# Reading a minibinder interface on a bacterial DUF4031 protein

The surface our binder covers has contrasting sides: strands that display nonpolar side chains, and a loop and helix rich in arginine. It belongs to a bacterial DUF4031 domain-containing protein, which the 91-residue minibinder meets with its first and fourth helices.

Target: MAVYVDDAVMPWRGRRWAHLMADTLDELHAFAARLGLPRHAFQDKLSGAHYDIDTQRRERAILLGAVAISRHRDRLRVRAVIAVAKAQGRGLAP

Starting binder: SKEEEEMVRNFLHELKEYVGKVIKASEAEGGDKEDIAIYKEVHSLLAKAEKQPSEKALKQAAKSIYDKVLASKLKNKEIKEYLLYELPLMQ

Backbone model:
């Protein structure tokens, strides 16, 4: 029952990007809507169900209760969250 | 395990797709030609790596790519640092 954001480290188009993930797709989509993300931004890839968020949206997500995870500090936890997101991405349609 | 193998394979695939986007954007925007050559080499290595037949082979390929990125003369420090951050996470 949680929504997660990882580190905003992916450089793209002059911004740094993080992943928004959740324990369920319903939580993910509802939380993304609160951040103003359009549904078509949802990434249903084999790499895991997520939205890409920039630094500004990441800060808002944390204020709204998303759990910040760090690949530098909590590698096992990050891998577990990603594993759940990948299971959600297998063939699920929005 | 098969679950671990799939996780590593999909991670390499996503990283390959990211590097592919970097190549396309860099070519369209007149990016540094030496960096583009390095991105293309890394993309090719990632494409080969994601096809490896086992968890062990996938992780070995990721480490080999890490070593090549570390030794590279990639001028875009943000992208170099990102690749060096992501590749060890599969170990």
């Amino acid at each position: 029952m949680a929504v997660y954001v990882d580190d905003a480290v992916m450089p793209w188009r002059g911004r740094r990007w993080a992943h928004l993930m959740a324990d369920t797709l319903d939580e993910l989509h509802a939380f993304a809507a609160r951040l103003g993300l359009p549904r078509h931004a949802f990434q249903d890839k084999l790499s895991g169900a997520h939205y890409d968020i920039d630094t500004q949206r990441r800060e808002r997500a944390i204020l709204l209760g998303a759990v910040a995870i760090s690949r530098h500090r909590d590698r096992l936890r990050v891998r577990a969250v990603i594993a759940v997101a990948k299971a959600q991405g297998r063939g699920l349609a929005p | 395990s098969k679950e671990e193998e799939e996780m590593v394979r999909n991670f390499l695939h996503e990283l390959k797709e990211y590097v592919g986007k970097v190549i396309k954007a860099s070519e369209a925007e007149g990016g540094d030609k030496e960096d583009i050559a390095i991105y293309k080499e890394v993309h090719s290595l990632l494409a080969k790596a994601e096809k490896q037949p086992s968890e062990k082979a996938l992780k070995q390929a990721a480490k080999s790519i890490y070593d090549k990125v570390l030794a590279s003369k990639l001028k875009n420090k943000e992208i170099k640092e990102y690749l060096l951050y992501e590749l060890p996470l599969m170990q």

Every structure here, and every effect on binding, is a computational judgment rather than a measurement. Residues belong to the binder unless marked as the target's.

## Along the first helix

Do asparagine 10 to histidine and glutamate 29 to arginine leave binding unchanged?

Result: No, predicted binding falls sharply. Asn10 originally rests against target Lys86, and Glu29 forms a salt bridge with target Arg13. The mutant cannot be placed reliably, so repulsion between the arginines is only a plausible explanation.

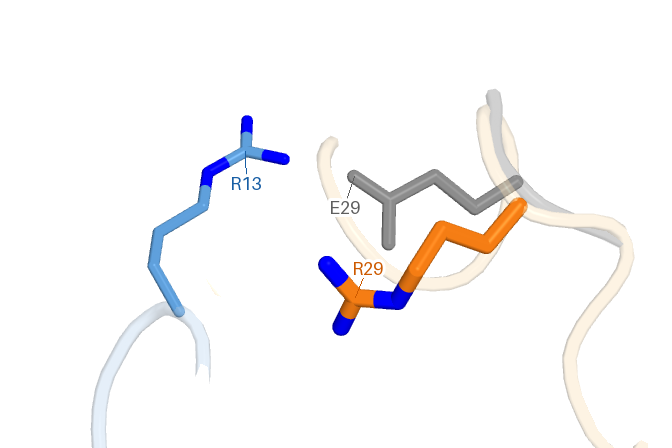
Glutamate 29 to arginine beside target Arg13, with the old side chain gray, the new one orange and the target blue. Dashes in these pictures mark polar contacts in a single prediction; the discussion ignores those that don't recur across predictions.

Would phenylalanine 11 to glutamate, with proline 88 to leucine, improve affinity?

Result: No, predicted affinity is about steady, and we keep the starting design. Phe11 only grazes target Arg71, whereas Glu11 forms salt bridges with target Arg71 and Arg79. Position 88 makes no lasting contact either way. Perhaps stripping water from the charges costs as much as pairing them returns.

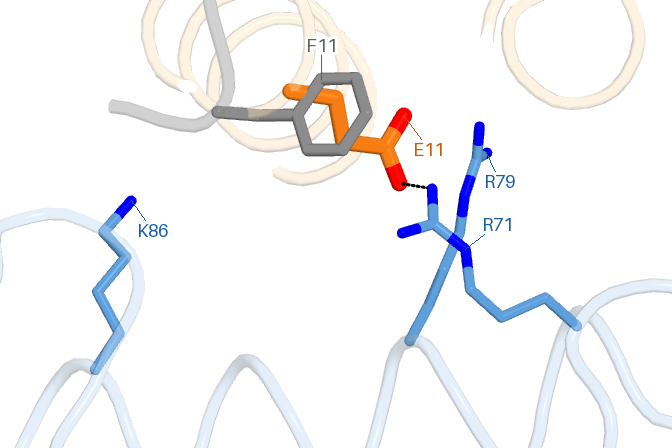
Phenylalanine 11 to glutamate, with target Arg71, Arg79 and Lys86.

Which label fits methionine 7 to tyrosine plus glutamate 78 to alanine: beneficial, detrimental or neutral?

Result: Strongly beneficial in the prediction, making this the best design so far. Met7 lay against target Arg79. Tyr7 spreads across target Arg75, Arg79 and Ile82 and hydrogen-bonds to target Arg71, against which Phe11 now settles. The backbones of Leu89 and Met90 also gain hydrogen bonds to target Arg75.

Ala78 still touches target Pro11 but gives up the salt bridge to target Arg16. Tyrosine seems the likelier contributor, since its ring can lie along arginines while its hydroxyl bonds, but neither mutation is tested alone.

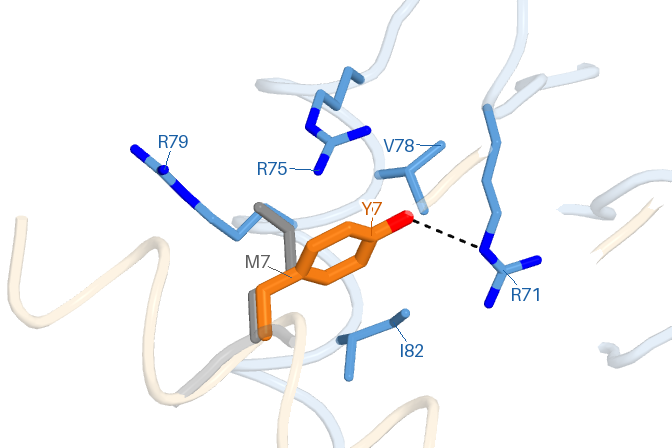
Methionine 7 to tyrosine among target Arg71, Arg75, Val78, Arg79 and Ile82.

Is a mutant with glutamate 14 to aspartate and alanine 25 to glutamine better than, worse than or the same as the best design so far?

Result: Much worse, as modelled. Asp14 keeps the contact with target Ser47 and adds a hydrogen bond to its backbone. Where Ala25 hardly reached, Gln25 leans on target Trp12 and bonds to target Arg13. However, Tyr7 loses its hold on target Arg71 and Arg75, and Phe11 leaves target Arg71. These distant losses may outweigh the local gains.

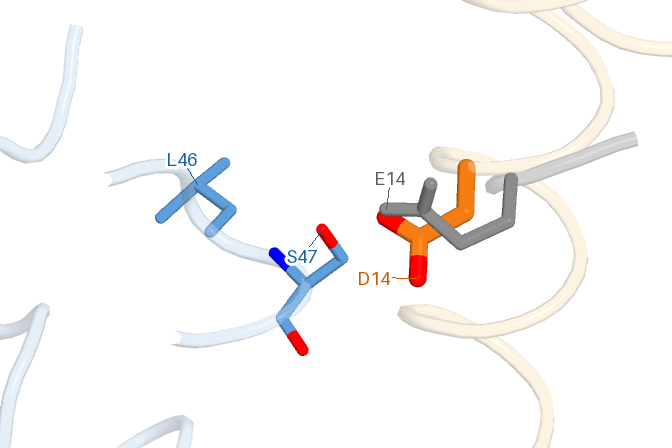
Glutamate 14 to aspartate beside target Leu46 and Ser47.

## Around target Arg71, His72 and Arg75

Does binding stay the same with valine 8 to isoleucine, histidine 13 to glutamine and leucine 89 to asparagine?

Result: No, predicted binding rises, and we carry all three forward. Ile8, like valine, just brushes target Arg75, while Gln13 gains a faint contact with target Leu46. Asn89 preserves leucine's packing against target Arg71 and His72 and its backbone bond to target Arg75. Glu86 replaces Tyr85 as the hydrogen-bond partner of target His72. Such small shifts do not clearly explain the gain.

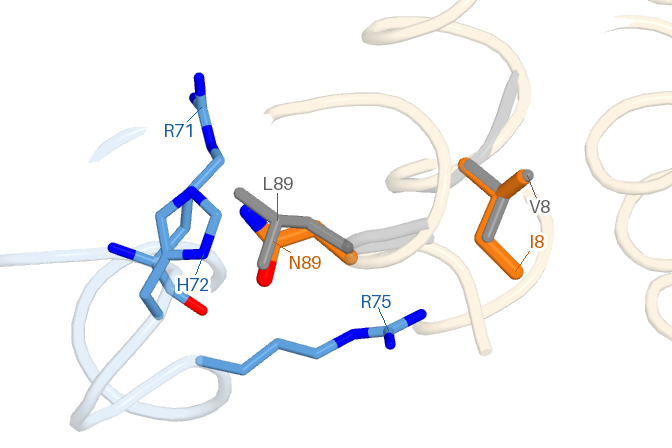
Leucine 89 to asparagine and valine 8 to isoleucine, with target Arg71, His72 and Arg75.

Can phenylalanine 11 to glutamate, now paired with alanine 28 to lysine, improve affinity?

Result: No, predicted affinity drops steeply. Position 28 stays clear of the target. Glu11 trades packing on target Arg71 for a salt bridge, while Tyr7 loses its contacts with target Arg71 and Arg75. Glutamate may compete with Tyr7 for target Arg71, which would explain why it was tolerated before the tyrosine arrived.

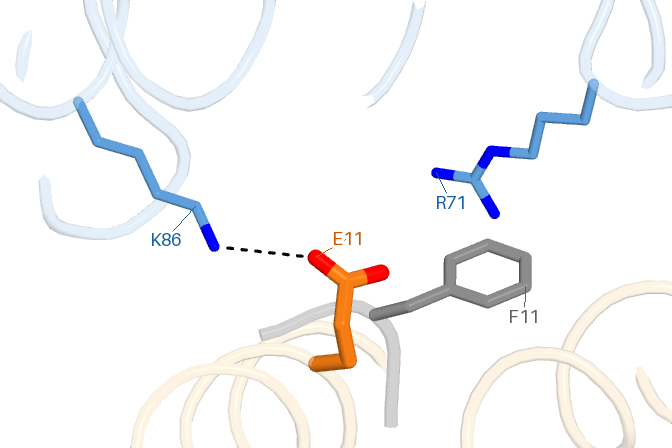
Phenylalanine 11 to glutamate, with target Arg71 and Lys86.

Are isoleucine 8 to valine, glutamate 86 to alanine and asparagine 89 to phenylalanine together beneficial, detrimental or neutral?

Result: Detrimental to predicted binding. Val8 still skims target Arg75, and Phe89 makes the same contacts as asparagine. Ala86 cannot supply glutamate's hydrogen bond to target His72, making it the most visible suspect.

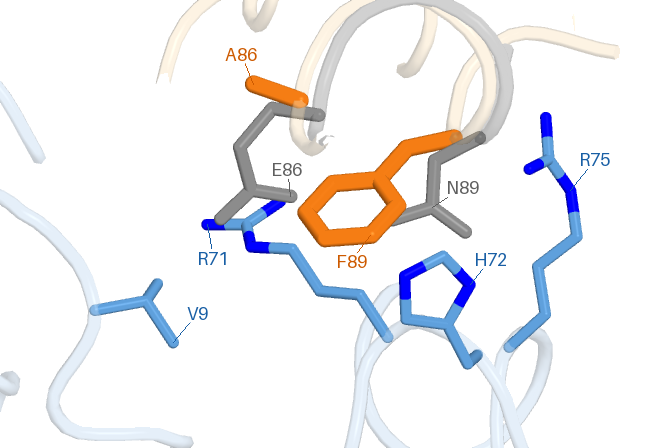
Asparagine 89 to phenylalanine and glutamate 86 to alanine, with target Val9, Arg71, His72 and Arg75.

How does a mutant with isoleucine 8 to aspartate, alanine 78 to serine and asparagine 89 to tyrosine compare: better, worse or the same?

Result: Far worse in the prediction. Asp8 turns a glancing contact with target Arg75 into a salt bridge, and Ser78 stays on target Pro11. Tyr89 shifts its packing from target His72 to target Arg75, which loses its bond to the Met90 backbone. New partners for that arginine may disturb an arrangement that already suits it.

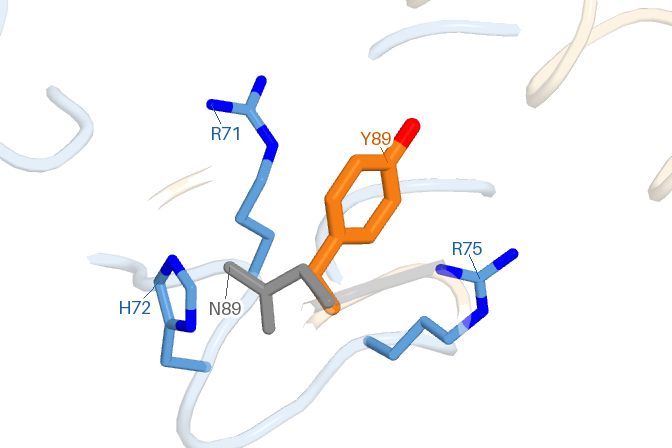
Asparagine 89 to tyrosine beside target Arg71, His72 and Arg75.

## The target's strands and neighbouring loops

Is binding unchanged by phenylalanine 11 to glutamate combined with alanine 25 to glutamine?

Result: No, computed binding goes down a long way. Gln25 reaches target Trp12 more fully than alanine, and Glu11 replaces ring packing with salt bridges to target Arg71 and Lys86. Tyr7 again lets go of target Arg71 and Arg75, supporting the idea of competition, and Tyr18 loses its packing against target Pro11.

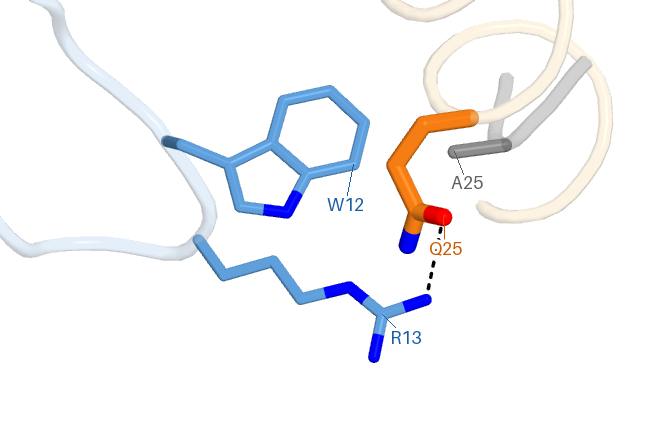
Alanine 25 to glutamine beside target Trp12 and Arg13.

Would you expect higher affinity from tyrosine 18 to phenylalanine, tyrosine 85 to leucine and methionine 90 to aspartate?

Result: No, predicted affinity drops greatly. Phe18 still covers target Met10 and Pro11 but lacks the hydroxyl that bonded to the proline's backbone. Leu85 retains contact with target Val9 and His72. Asp90 loses the backbone bond to target Arg75, and Asn89 comes away too. Either the missing hydroxyl or the released helix end could be responsible.

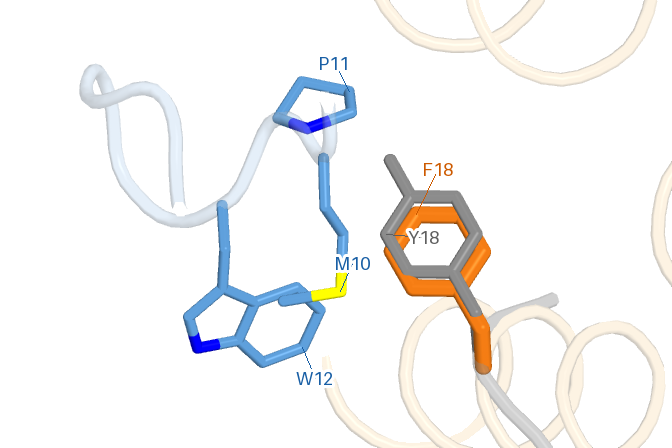
Tyrosine 18 to phenylalanine, with target Met10, Pro11 and Trp12.

What would you call glutamine 13 to histidine with glutamate 86 to methionine: beneficial, detrimental or neutral?

Result: Detrimental, by prediction. His13 gives up a faint touch on target Leu46. Met86 lies against target Arg71 instead of bonding to target His72, suggesting that nonpolar contact is a poor substitute for glutamate in this basic patch.

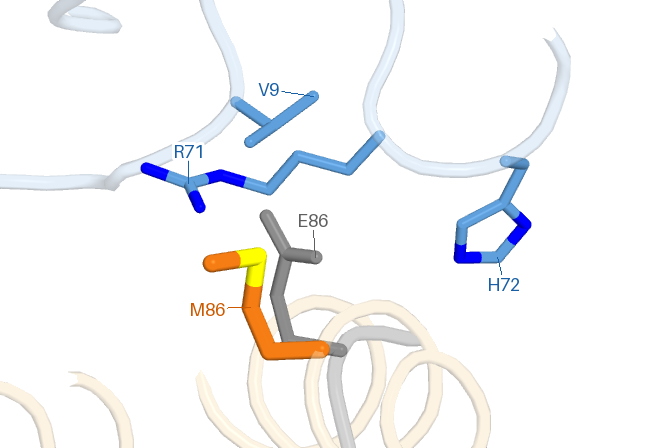
Glutamate 86 to methionine near target Val9, Arg71 and His72.

## From the target's helix back to its strands

Is the mutant carrying glutamate 5 to glutamine and tyrosine 7 to glutamate a better, worse or equal binder?

Result: Much worse, as computed. Position 5 has no stable target contact before or after. Glu7 forms salt bridges with target Arg75 and Arg79 but loses tyrosine's bond to target Arg71 and its packing against target Arg75 and Ile82. Met90's backbone bond also disappears. Complementary charge apparently cannot replace the broad ring.

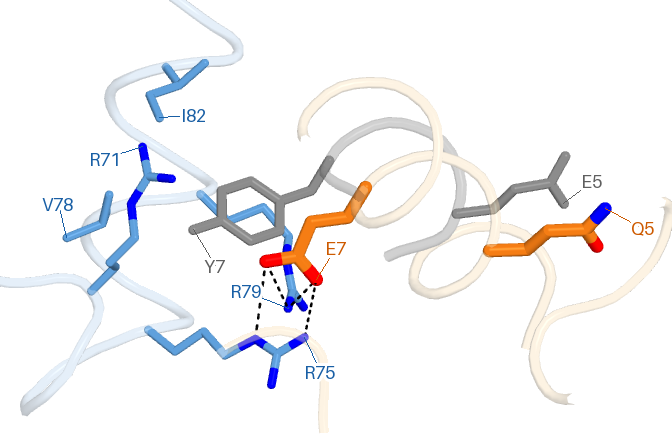
Tyrosine 7 to glutamate and glutamate 5 to glutamine, with target Arg71, Arg75, Val78, Arg79 and Ile82.

Do alanine 25 to glutamine and glutamate 86 to methionine leave binding where it was?

Result: No, modelled binding goes down. Gln25 engages target Trp12 and Arg13, which alanine scarcely reached, but Glu29 loses its salt bridge to that arginine. Met86 again exchanges the bond to target His72 for packing on target Arg71. Both Met86 mutants decline, which points toward that shared mutation without isolating it.

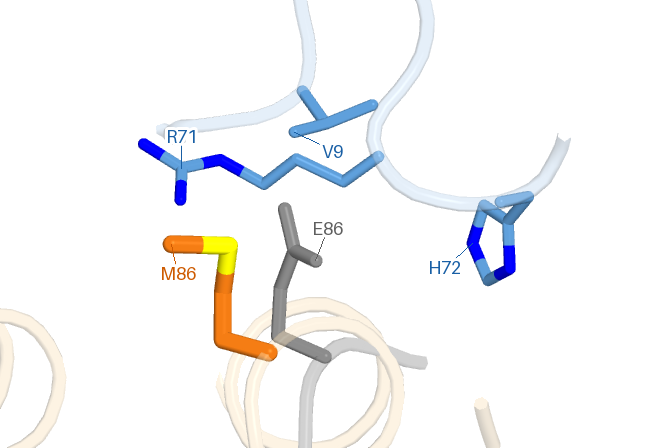
Glutamate 86 to methionine, with target Val9, Arg71 and His72.

Does affinity improve with glutamate 14 to threonine, glutamate 17 to tryptophan and tyrosine 18 to isoleucine?

Result: No, predicted affinity falls heavily. Glu14 previously held target Ser47, Glu17 met target Leu46, and Tyr18 covered target Met10 and Pro11. The binder now sits differently, with Thr14 on target Leu76, Trp17 on target Ala80 and Ile18 barely engaged. The original residues probably help to position the first helix.

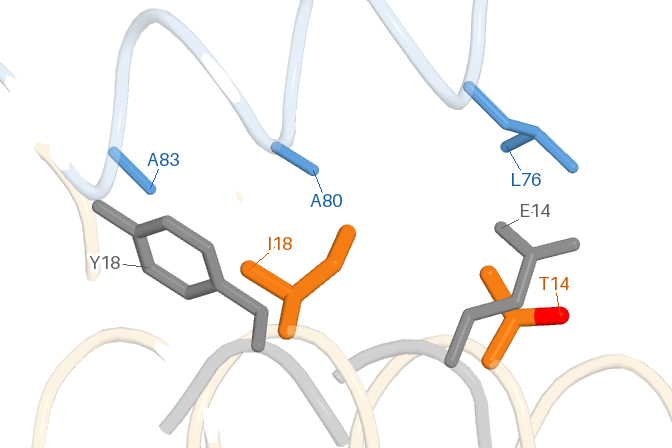
Tyrosine 18 to isoleucine and glutamate 14 to threonine, with target Leu76, Ala80 and Ala83.

Beneficial, detrimental or neutral: which describes glutamine 13 to tyrosine, tyrosine 82 to leucine and methionine 90 to tyrosine?

Result: Severely detrimental in the prediction. Beforehand, Gln13 grazes target Leu46, Tyr82 spans target Val9, Met10 and Pro11, and the Met90 backbone bonds to target Arg75. Leucine may cover the strand less well, but no dependable arrangement of the complex emerges to check this.

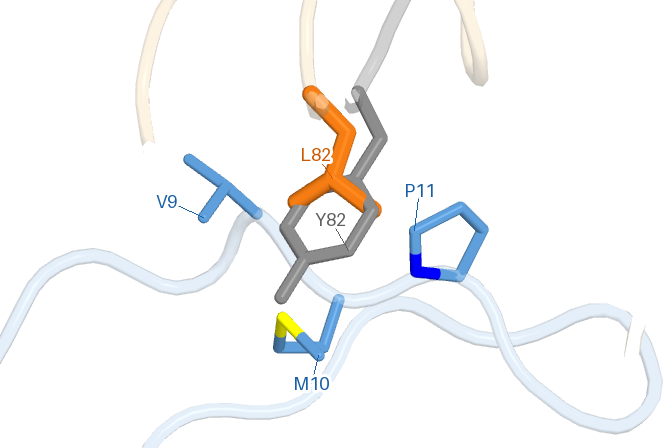
Tyrosine 82 to leucine, with target Val9, Met10 and Pro11.

Will binding be better, worse or the same with serine 1 to threonine, glutamate 29 to glutamine and glutamate 86 to isoleucine?

Result: Predicted to be far worse. Thr1 loses a marginal contact with target Arg79, uncharged Gln29 forfeits the salt bridge to target Arg13, and Ile86 rests on target Arg71 without bonding to target His72. Removing both acids beside basic target residues plausibly accounts for the decline.

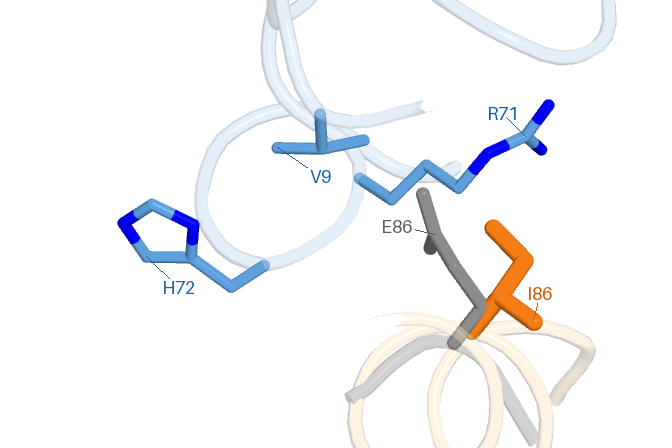
Glutamate 86 to isoleucine near target Val9, Arg71 and His72.

## The whole interface

The best design overall combines methionine 7 to tyrosine, valine 8 to isoleucine, histidine 13 to glutamine, glutamate 78 to alanine and leucine 89 to asparagine. It is predicted to bind far better than the start.

Final binder: SKEEEEYIRNFLQELKEYVGKVIKASEAEGGDKEDIAIYKEVHSLLAKAEKQPSEKALKQAAKSIYDKVLASKLKNKAIKEYLLYELPNMQ

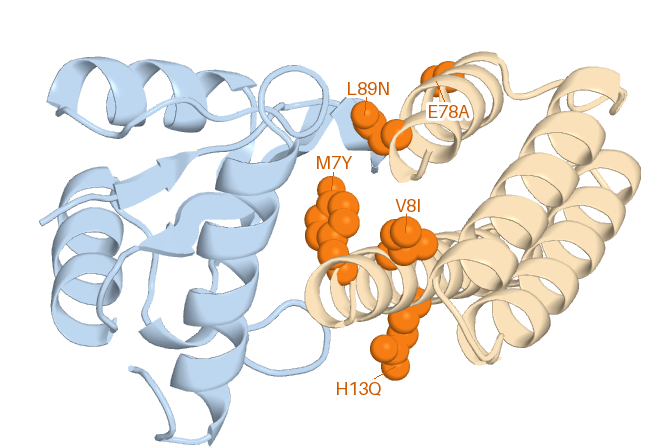
The final complex, with the target pale blue, the binder pale orange and side chains that differ from the start as orange spheres.

What does this target want? Because the mutations come in groups, preferences at single positions remain inferences. Against the target's arginines, the predictions favor aromatic residues, Tyr7 with Phe11 beside it. Over its strands they favor keeping Tyr18, Tyr82 and Tyr85, with small alanines sufficient at 25 and 78. They favor glutamate at particular sites: 14 by target Ser47, 29 by target Arg13 and 86 by target His72. Asn89 and Met90 suit the helix end, where the backbone bonds to target Arg75.

The predictions disfavor acids at 7, 8 and 90, glutamate at 11 once Tyr7 is present, glutamine at 25, nonpolar residues at 86 and aromatic rings at 89. Above all, they argue against adding a salt bridge where it displaces existing packing and hydrogen bonds.